The target is an endonuclease from Coriobacteriia, or possibly one domain of it. The site considered here comprises a helix near its N-terminus, neighboring strands and the loops that adjoin them.

Target sequence: MEKTYSIGGLAAQAYLRDAGHPQASAAGYECPEGRADIVCVDADSTTLVFVTAKRARKGSELEPSYSQKRLSRIAMCYLVEHPGVESLSCDVLCALIGSGGTVTVSCVKGAYVWKHEE

Starting sequence of the 74-residue minibinder: NNILPDGGYEVTVDQFSLAENKIVIKDLLDEMEERGIMPKEVKRLRKILKGLVDHSRAAKIVVYILWILAAADQ

Backbone model:
Amino acid sequence: MEKTYSIGGLAAQAYLRDAGHPQASAAGYECPEGRADIVCVDADSTTLVFVTAKRARKGSELEPSYSQKRLSRIAMCYLVEHPGVESLSCDVLCALIGSGGTVTVSCVKGAYVWKHEE
Amino acid sequence: NNILPDGGYEVTVDQFSLAENKIVIKDLLDEMEERGIMPKEVKRLRKILKGLVDHSRAAKIVVYILWILAAADQ
Repeated sequence: MEKTYSIGGLAAQAYLRDAGHPQASAAGYECPEGRADIVCVDADSTTLVFVTAKRARKGSELEPSYSQKRLSRIAMCYLVEHPGVESLSCDVLCALIGSGGTVTVSCVKGAYVWKHEE
Repeated sequence: NNILPDGGYEVTVDQFSLAENKIVIKDLLDEMEERGIMPKEVKRLRKILKGLVDHSRAAKIVVYILWILAAADQ
């Protein structure tokens, strides 16, 4: 998976490791509606992680490019394939690649959220 | 812990392993070639760096140099 070895993907994995997600899967998840770059599973809770990377410039900002509609469609594909999931979050990681050998990662947590209804 | 005051997170190239740095070098060269940044130099660097970046310190220096070059023409 080429994107998991890019600068943005490597920075996202470092972030998730330090954030306490030891079960993050860099293989990701792919379905007809799209792809999640990283999957984090914690018991019956799943987080689909979408990584966006951009070089930082004056006047340029990295905004999440995913729509909640597209995120929800990918999430629904995942839930069909994994019926044991009780809650799911789609998180978007924005990696700003600086000029001095640094990457700044910010996270939009819960850009789409699903919870099993009783 | 590289967490910034505003809740962001900072990663530096010094945190990457040798294997990861070799991937980053390829990724930076591919990006520079695709964007047309220093195309003759990129061709030459692919040849010169083949094998030379099997050393951890050398790979980090090359990543840092390419990083700066790729960022300079934005």

All structures and binding effects described here are computed rather than measured, and may be mistaken. Each mutant is made from, and compared with, the baseline, meaning the best design so far.

Asp27Thr, in the binder's first helix, is predicted to leave the stability of the complex essentially unchanged. Aspartate rests against target Ser6, whereas threonine meets target Lys3 and Ile7, and binder Glu20 gains a salt bridge to target Arg17. These arrangements appear to be of similar value, and the baseline stands.

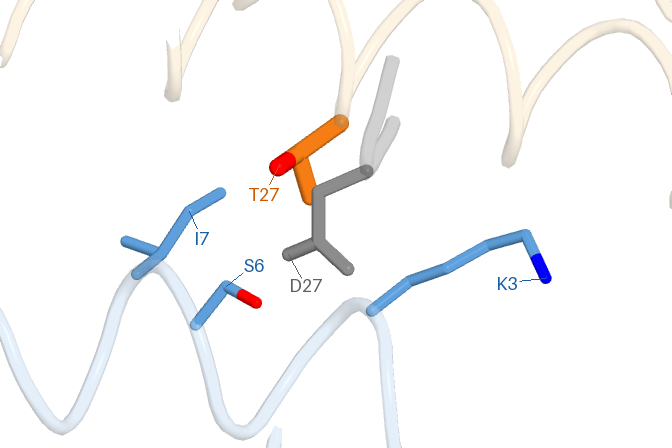
Asp27Thr, with the old side chain in gray, the new one in orange, and target Lys3, Ser6 and Ile7 in blue. The close-ups each come from a single predicted structure, whose polar contacts are dashed; the text counts only contacts that most of the models share.

Compared with the baseline, Asn1Gln is expected to bind about equally well. Neither amide makes a lasting target contact from the binder's N-terminus, so the extra methylene has little to act on. Asn1 stays.

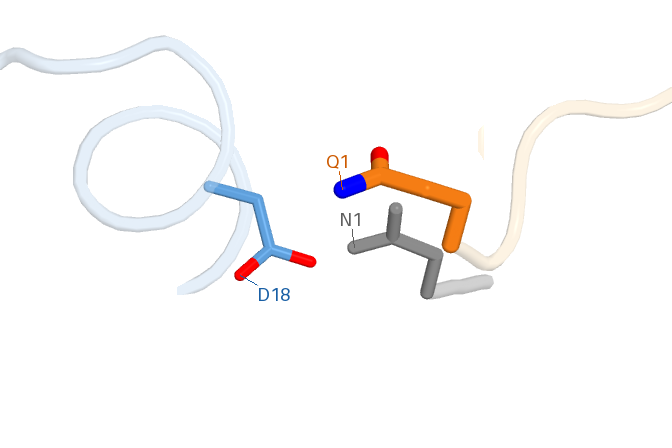
Asn1Gln, shown with target Asp18.

The Phe16Gln mutant is predicted to bind far more weakly than the baseline. Phe16, in the loop before the binder's first helix, lies against target Leu10. The mutant has no reliable bound structure, but a polar amide is plausibly a poor partner for leucine. Phe16 is retained.

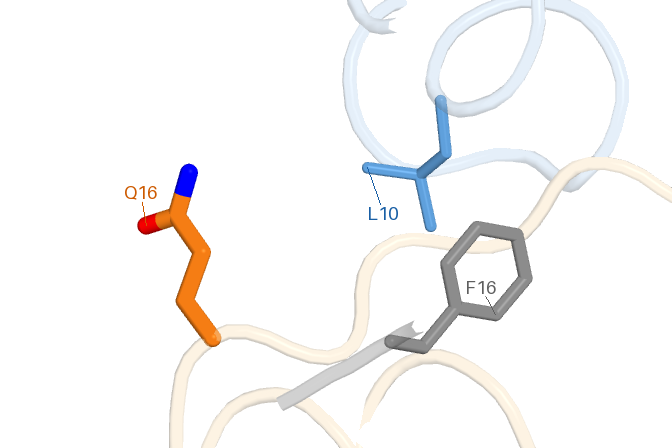
Phe16Gln, superimposed on the baseline pose, with target Leu10.

With Glu10Tyr in its first strand, the binder is expected to track the baseline closely. Glutamate sits against target Thr102, while tyrosine only grazes target Val103 and Thr104. The ring apparently finds little surface to cover, and the mutation is not kept.

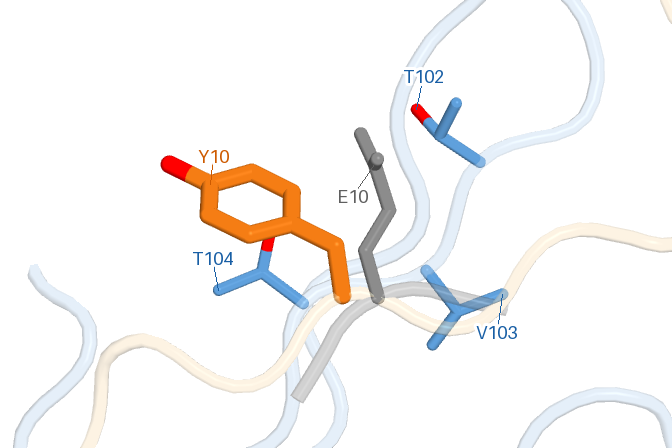
Glu10Tyr beside target Thr102, Val103 and Thr104.

For Trp67Met, in the binder's third helix, the computed effect is inconsequential. Tryptophan spreads across target Ile7, Ile97, Gly98, Ser99 and Gly101 through Val103, and hydrogen bonds to the Gly98 backbone. Methionine retains only Ile7 and Gly101, while binder Glu31 gains contact with target Tyr5. An extensive set of contacts therefore need not make a residue indispensable. The baseline is unchanged.

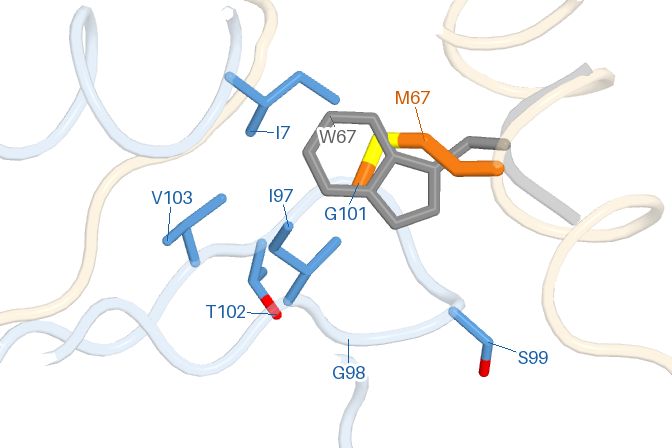
Trp67Met with target Ile7, Ile97 through Ser99, and Gly101 through Val103.

When Glu31Gln is introduced into the first helix, predicted binding strengthens. A salt bridge to target Arg55 becomes a hydrogen bond. Binder Thr12, Ile23 and Asp27 gain contacts with target Thr102, Leu10 and Ile7, respectively, while binder Val11 loses target Ala14 and binder Ala71 loses target Ser99. A neutral amide may cost less to remove from water than a carboxylate, although the repacking could also contribute. This mutant becomes the baseline.

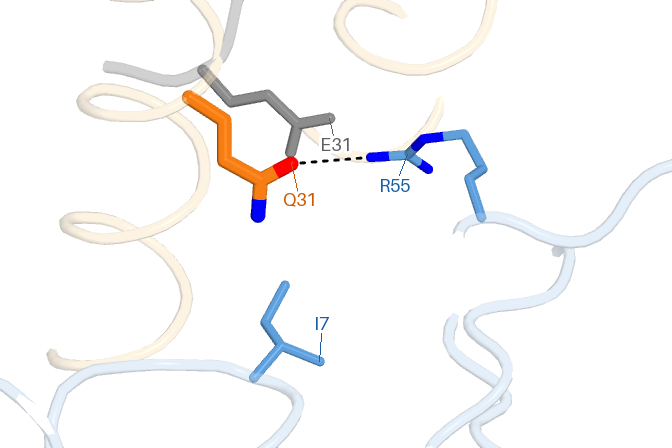
Glu31Gln with target Ile7 and Arg55.

Val11Trp, in the first strand, is predicted to destabilize the complex severely. Valine touches target Ala11, and its backbone hydrogen bonds to that of target Val103. No dependable binding arrangement emerges for tryptophan, whose bulk probably prevents the strands from pairing. Val11 stays.

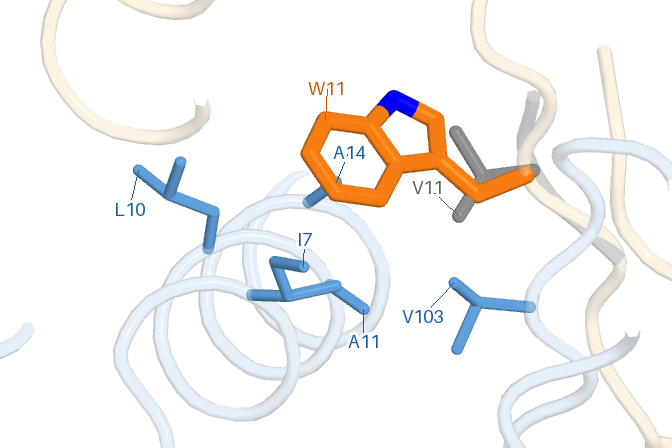
Val11Trp among target Ile7, Leu10, Ala11, Ala14 and Val103.

Relative to the baseline, Glu10Thr is expected to bind worse. Glutamate's packing against target Thr102 gives way to glancing contacts with target Thr102, Val103 and Thr104. Threonine generally suits strands, but here it may be too short to pack well. The mutation is discarded.

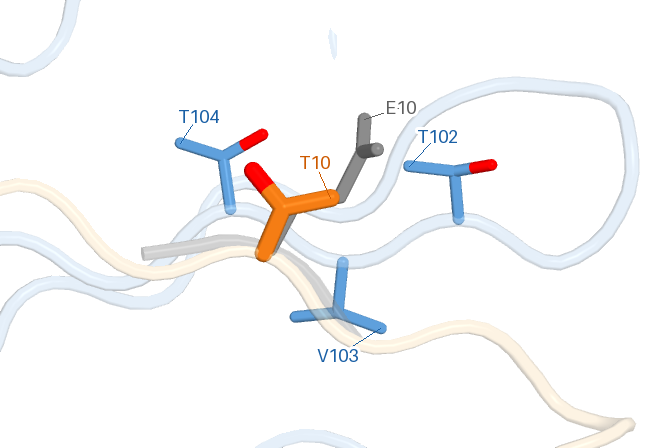
Glu10Thr alongside target Thr102, Val103 and Thr104.

The Leu28Phe mutant has far weaker computed binding than the baseline. In the starting design, this first-helix leucine contacts target Ile7. The mutant cannot be placed on the target with confidence, so crowding by the larger, rigid ring is only a possible explanation. Leu28 is retained.

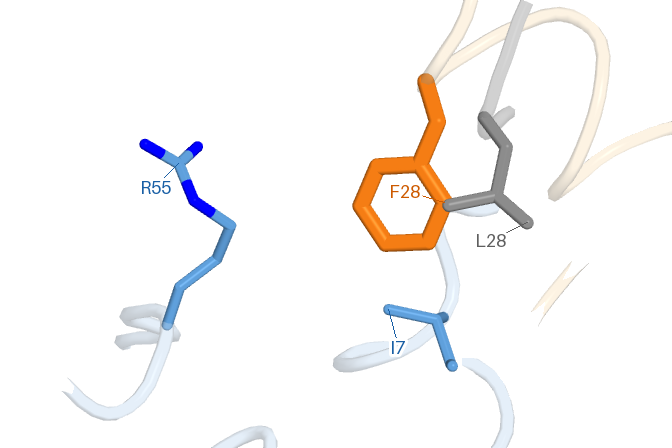
Leu28Phe with target Ile7 and Arg55.

A binder carrying Glu10Arg is predicted to outbind the baseline. Arginine lies against target Thr102 just as glutamate does, so the contacts do not explain the gain. The reversal of charge may matter, but simply removing the negative charge did not help with tyrosine or threonine. Glu10Arg joins Glu31Gln in the baseline.

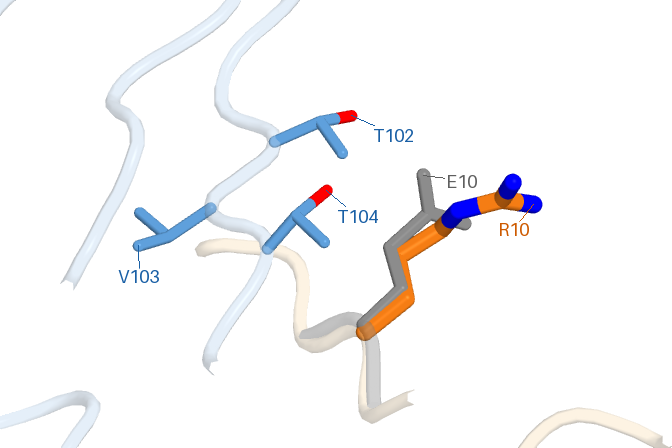
Glu10Arg beside target Thr102, Val103 and Thr104.

For Glu20Trp, in the first helix, the computed verdict is strongly detrimental. Glutamate leans on target Leu10, whereas the mutant yields no trustworthy model of the complex. The broad indole may not fit where a flexible side chain does. Glu20 stays.

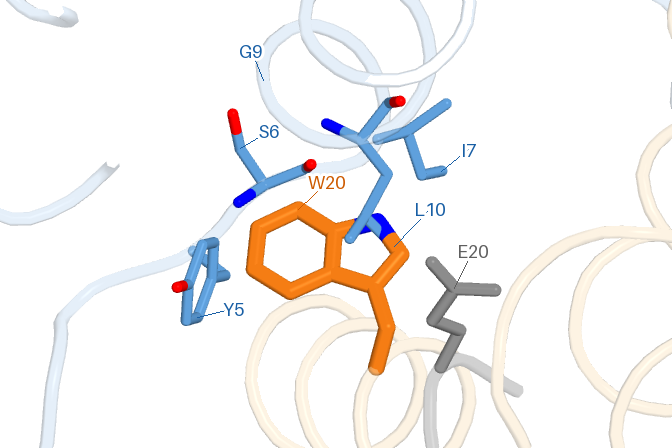
Glu20Trp, superimposed on the baseline pose, with target Tyr5, Ser6, Ile7, Gly9 and Leu10.

When Gln74Ile is made at the binder's C-terminus, association is expected to weaken. Glutamine only brushes target Arg55, Ala56 and Arg57, while isoleucine settles against Arg57. The closer contact brings no benefit, perhaps because a polar residue better suits this charged neighborhood. The mutation is set aside.

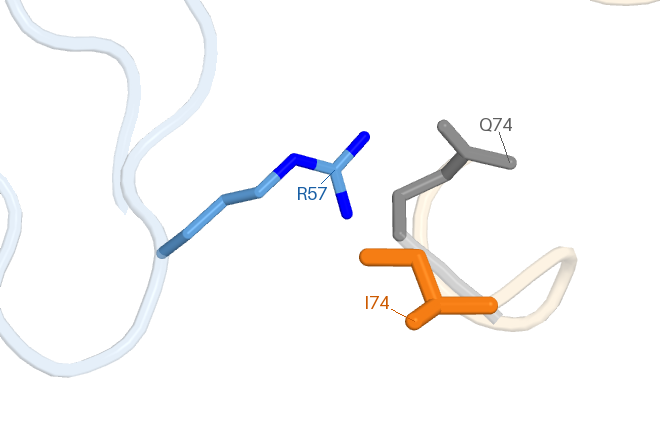
Gln74Ile with target Arg57, the baseline binder superimposed on the mutant pose.

Gln74Trp is predicted to destabilize the complex. Glutamine's light contacts with target Arg55 through Arg57 disappear, and tryptophan finds no consistent partner on the target. As with isoleucine, added hydrophobic surface seems unhelpful here, and Gln74 remains.

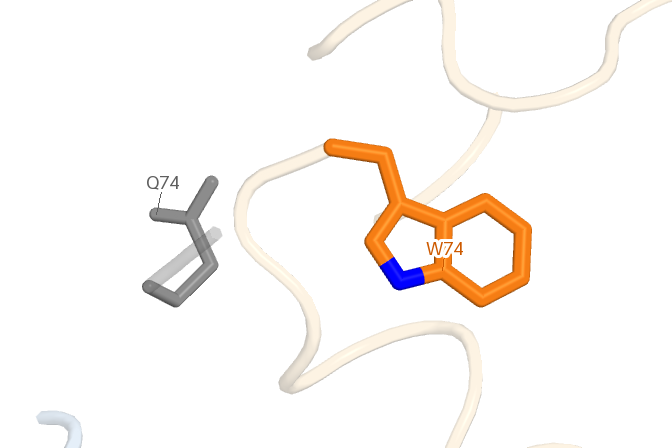
Gln74Trp, with the baseline binder superimposed on the mutant pose and no target residue near enough to draw.

Against the baseline, Asp27Ala is expected to bind far worse. Asp27 now contacts target Ser6 and Ile7 and hydrogen bonds to the Ile7 backbone, while the alanine mutant has no convincing bound structure. Backbone NH groups at the start of a helix often need outside partners. A side-chain oxygen may therefore matter here, which would also fit the earlier tolerance of threonine. Asp27 is kept.

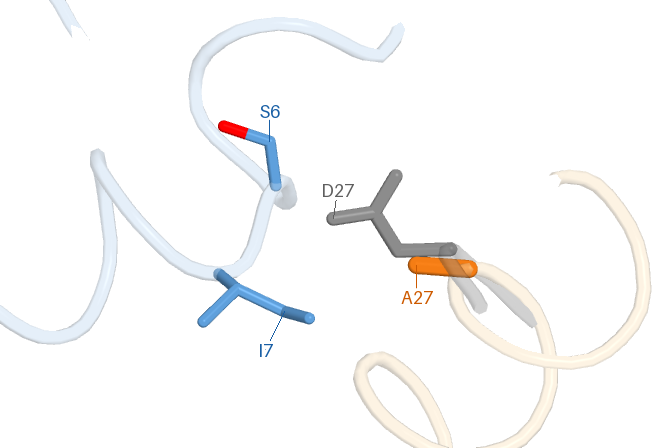
Asp27Ala with target Ser6 and Ile7.

The Trp67Gln mutant is predicted to bind more tightly than the baseline. Tryptophan contacts target Ile7, Ile97, Ser99, Gly101 and Val103 and hydrogen bonds to the Gly98 backbone. Glutamine keeps only Ser99, and the binder shifts on the target. Binder Ile3, Val13 and Phe16 gain contacts with target Asp18, Ile7 and Ala11, respectively. Meanwhile, binder Ile23 leaves target Tyr5 and Leu10, and binder Asp27 loses its hydrogen bond to target Ile7.

The benefit may come from this new seating. Smaller size alone is an unlikely explanation, since methionine gave no gain in the starting design. Trp67Gln is carried into the baseline.

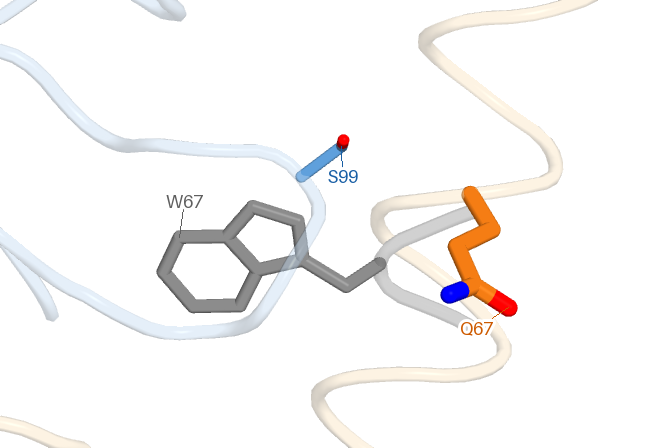
Trp67Gln with target Ser99, the previous binder superimposed on the mutant pose.

With Phe16Ile, the binder is expected to underperform the baseline. Phenylalanine covers target Leu10 and Ala11, whereas isoleucine scarcely reaches target Ile7, and binder Val13 loses its own contact with that residue. Taken with the glutamine result, this suggests that the ring's shape and reach matter as well as hydrophobicity. Phe16 stays.

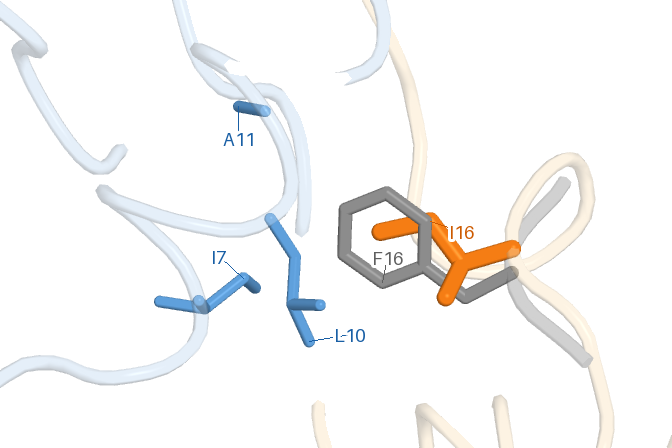
Phe16Ile with target Ile7, Leu10 and Ala11.

The computed effect of Glu20Leu is negligible. Both side chains lie against target Leu10, although in the mutant binder Asp27 loses a hydrogen bond to target Ser6. Considered beside tryptophan, leucine suggests that size matters more than charge at this position. The baseline keeps Glu20.

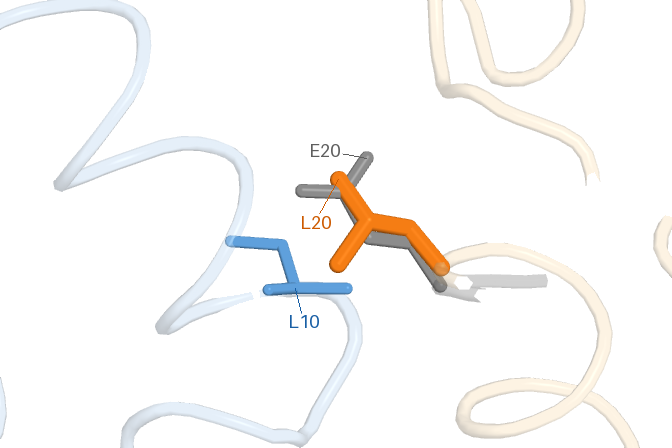
Glu20Leu beside target Leu10.

When Phe16Tyr is applied, predicted binding persists at about the same strength. Tyrosine preserves the contacts with target Leu10 and Ala11, adds target Ile7, and hydrogen bonds to the backbones of Ile7 and Ala11. Those bonds may only repay the cost of taking the hydroxyl out of water. The result supports a preference for an aromatic ring, and Phe16 remains.

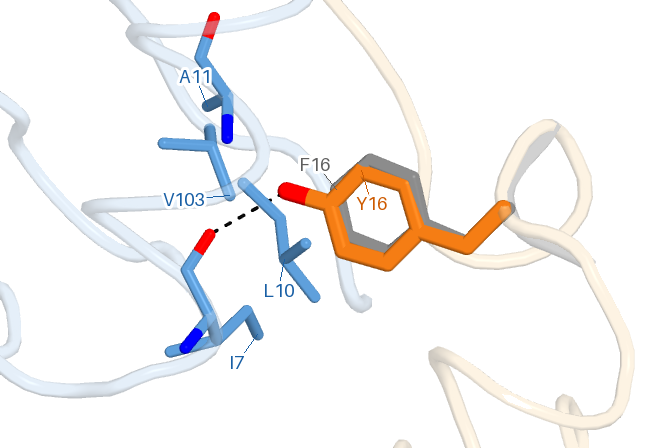
Phe16Tyr with target Ile7, Leu10, Ala11 and Val103.

The best design overall combines Glu10Arg, Glu31Gln and Trp67Gln. It is predicted to bind far better than the starting design, and its interface is modelled with confidence.

Final sequence: NNILPDGGYRVTVDQFSLAENKIVIKDLLDQMEERGIMPKEVKRLRKILKGLVDHSRAAKIVVYILQILAAADQ

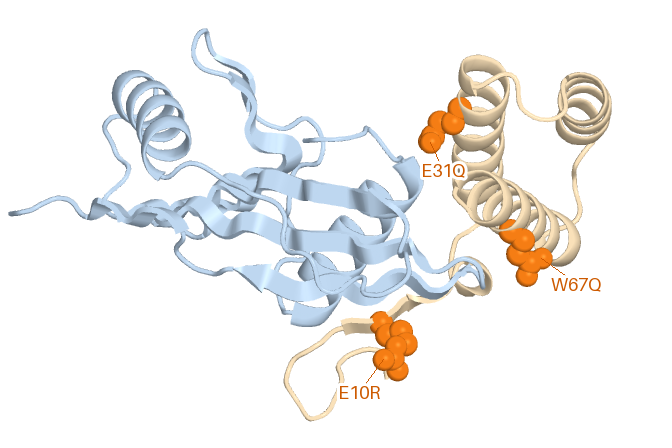
The final complex, with the target in pale blue, the binder in pale orange, and the side chains introduced by Glu10Arg, Glu31Gln and Trp67Gln as orange spheres.

Against this target, the predictions favor a binder that pairs with the target strand while covering the adjacent helix. The backbones of binder Tyr9, Val11 and Val13 hydrogen bond to those of target Val105, Val103 and Gly101, respectively, and Tyr9 also engages target Ala14, Tyr15 and Asp18. From the binder's third helix, Leu66 meets target Ile97 and Ser99, and Asp73 forms salt bridges with target Arg55 and Arg57. Of these binder residues, only Val11 was varied.

Facing the target helix, the favored binder side chains are a compact valine at 11, phenylalanine or tyrosine at 16, a medium-sized residue at 20, a short polar residue such as aspartate at 27, and leucine at 28. Elsewhere on the binder, the predictions prefer arginine at 10, against target Thr102, and glutamine at both 31 and 67. In the final model, Gln31 hydrogen bonds to target Tyr5 and Gln67 rests on target Ser99.

The changes to avoid most, by predicted loss, are bulky aromatics at binder positions 11, 20 and 28, glutamine at 16 and alanine at 27. Threonine at 10, isoleucine at 16 and large hydrophobic residues at 74 carry smaller predicted penalties. Throughout, how well a side chain suits its surroundings appears to matter more than how many contacts it makes.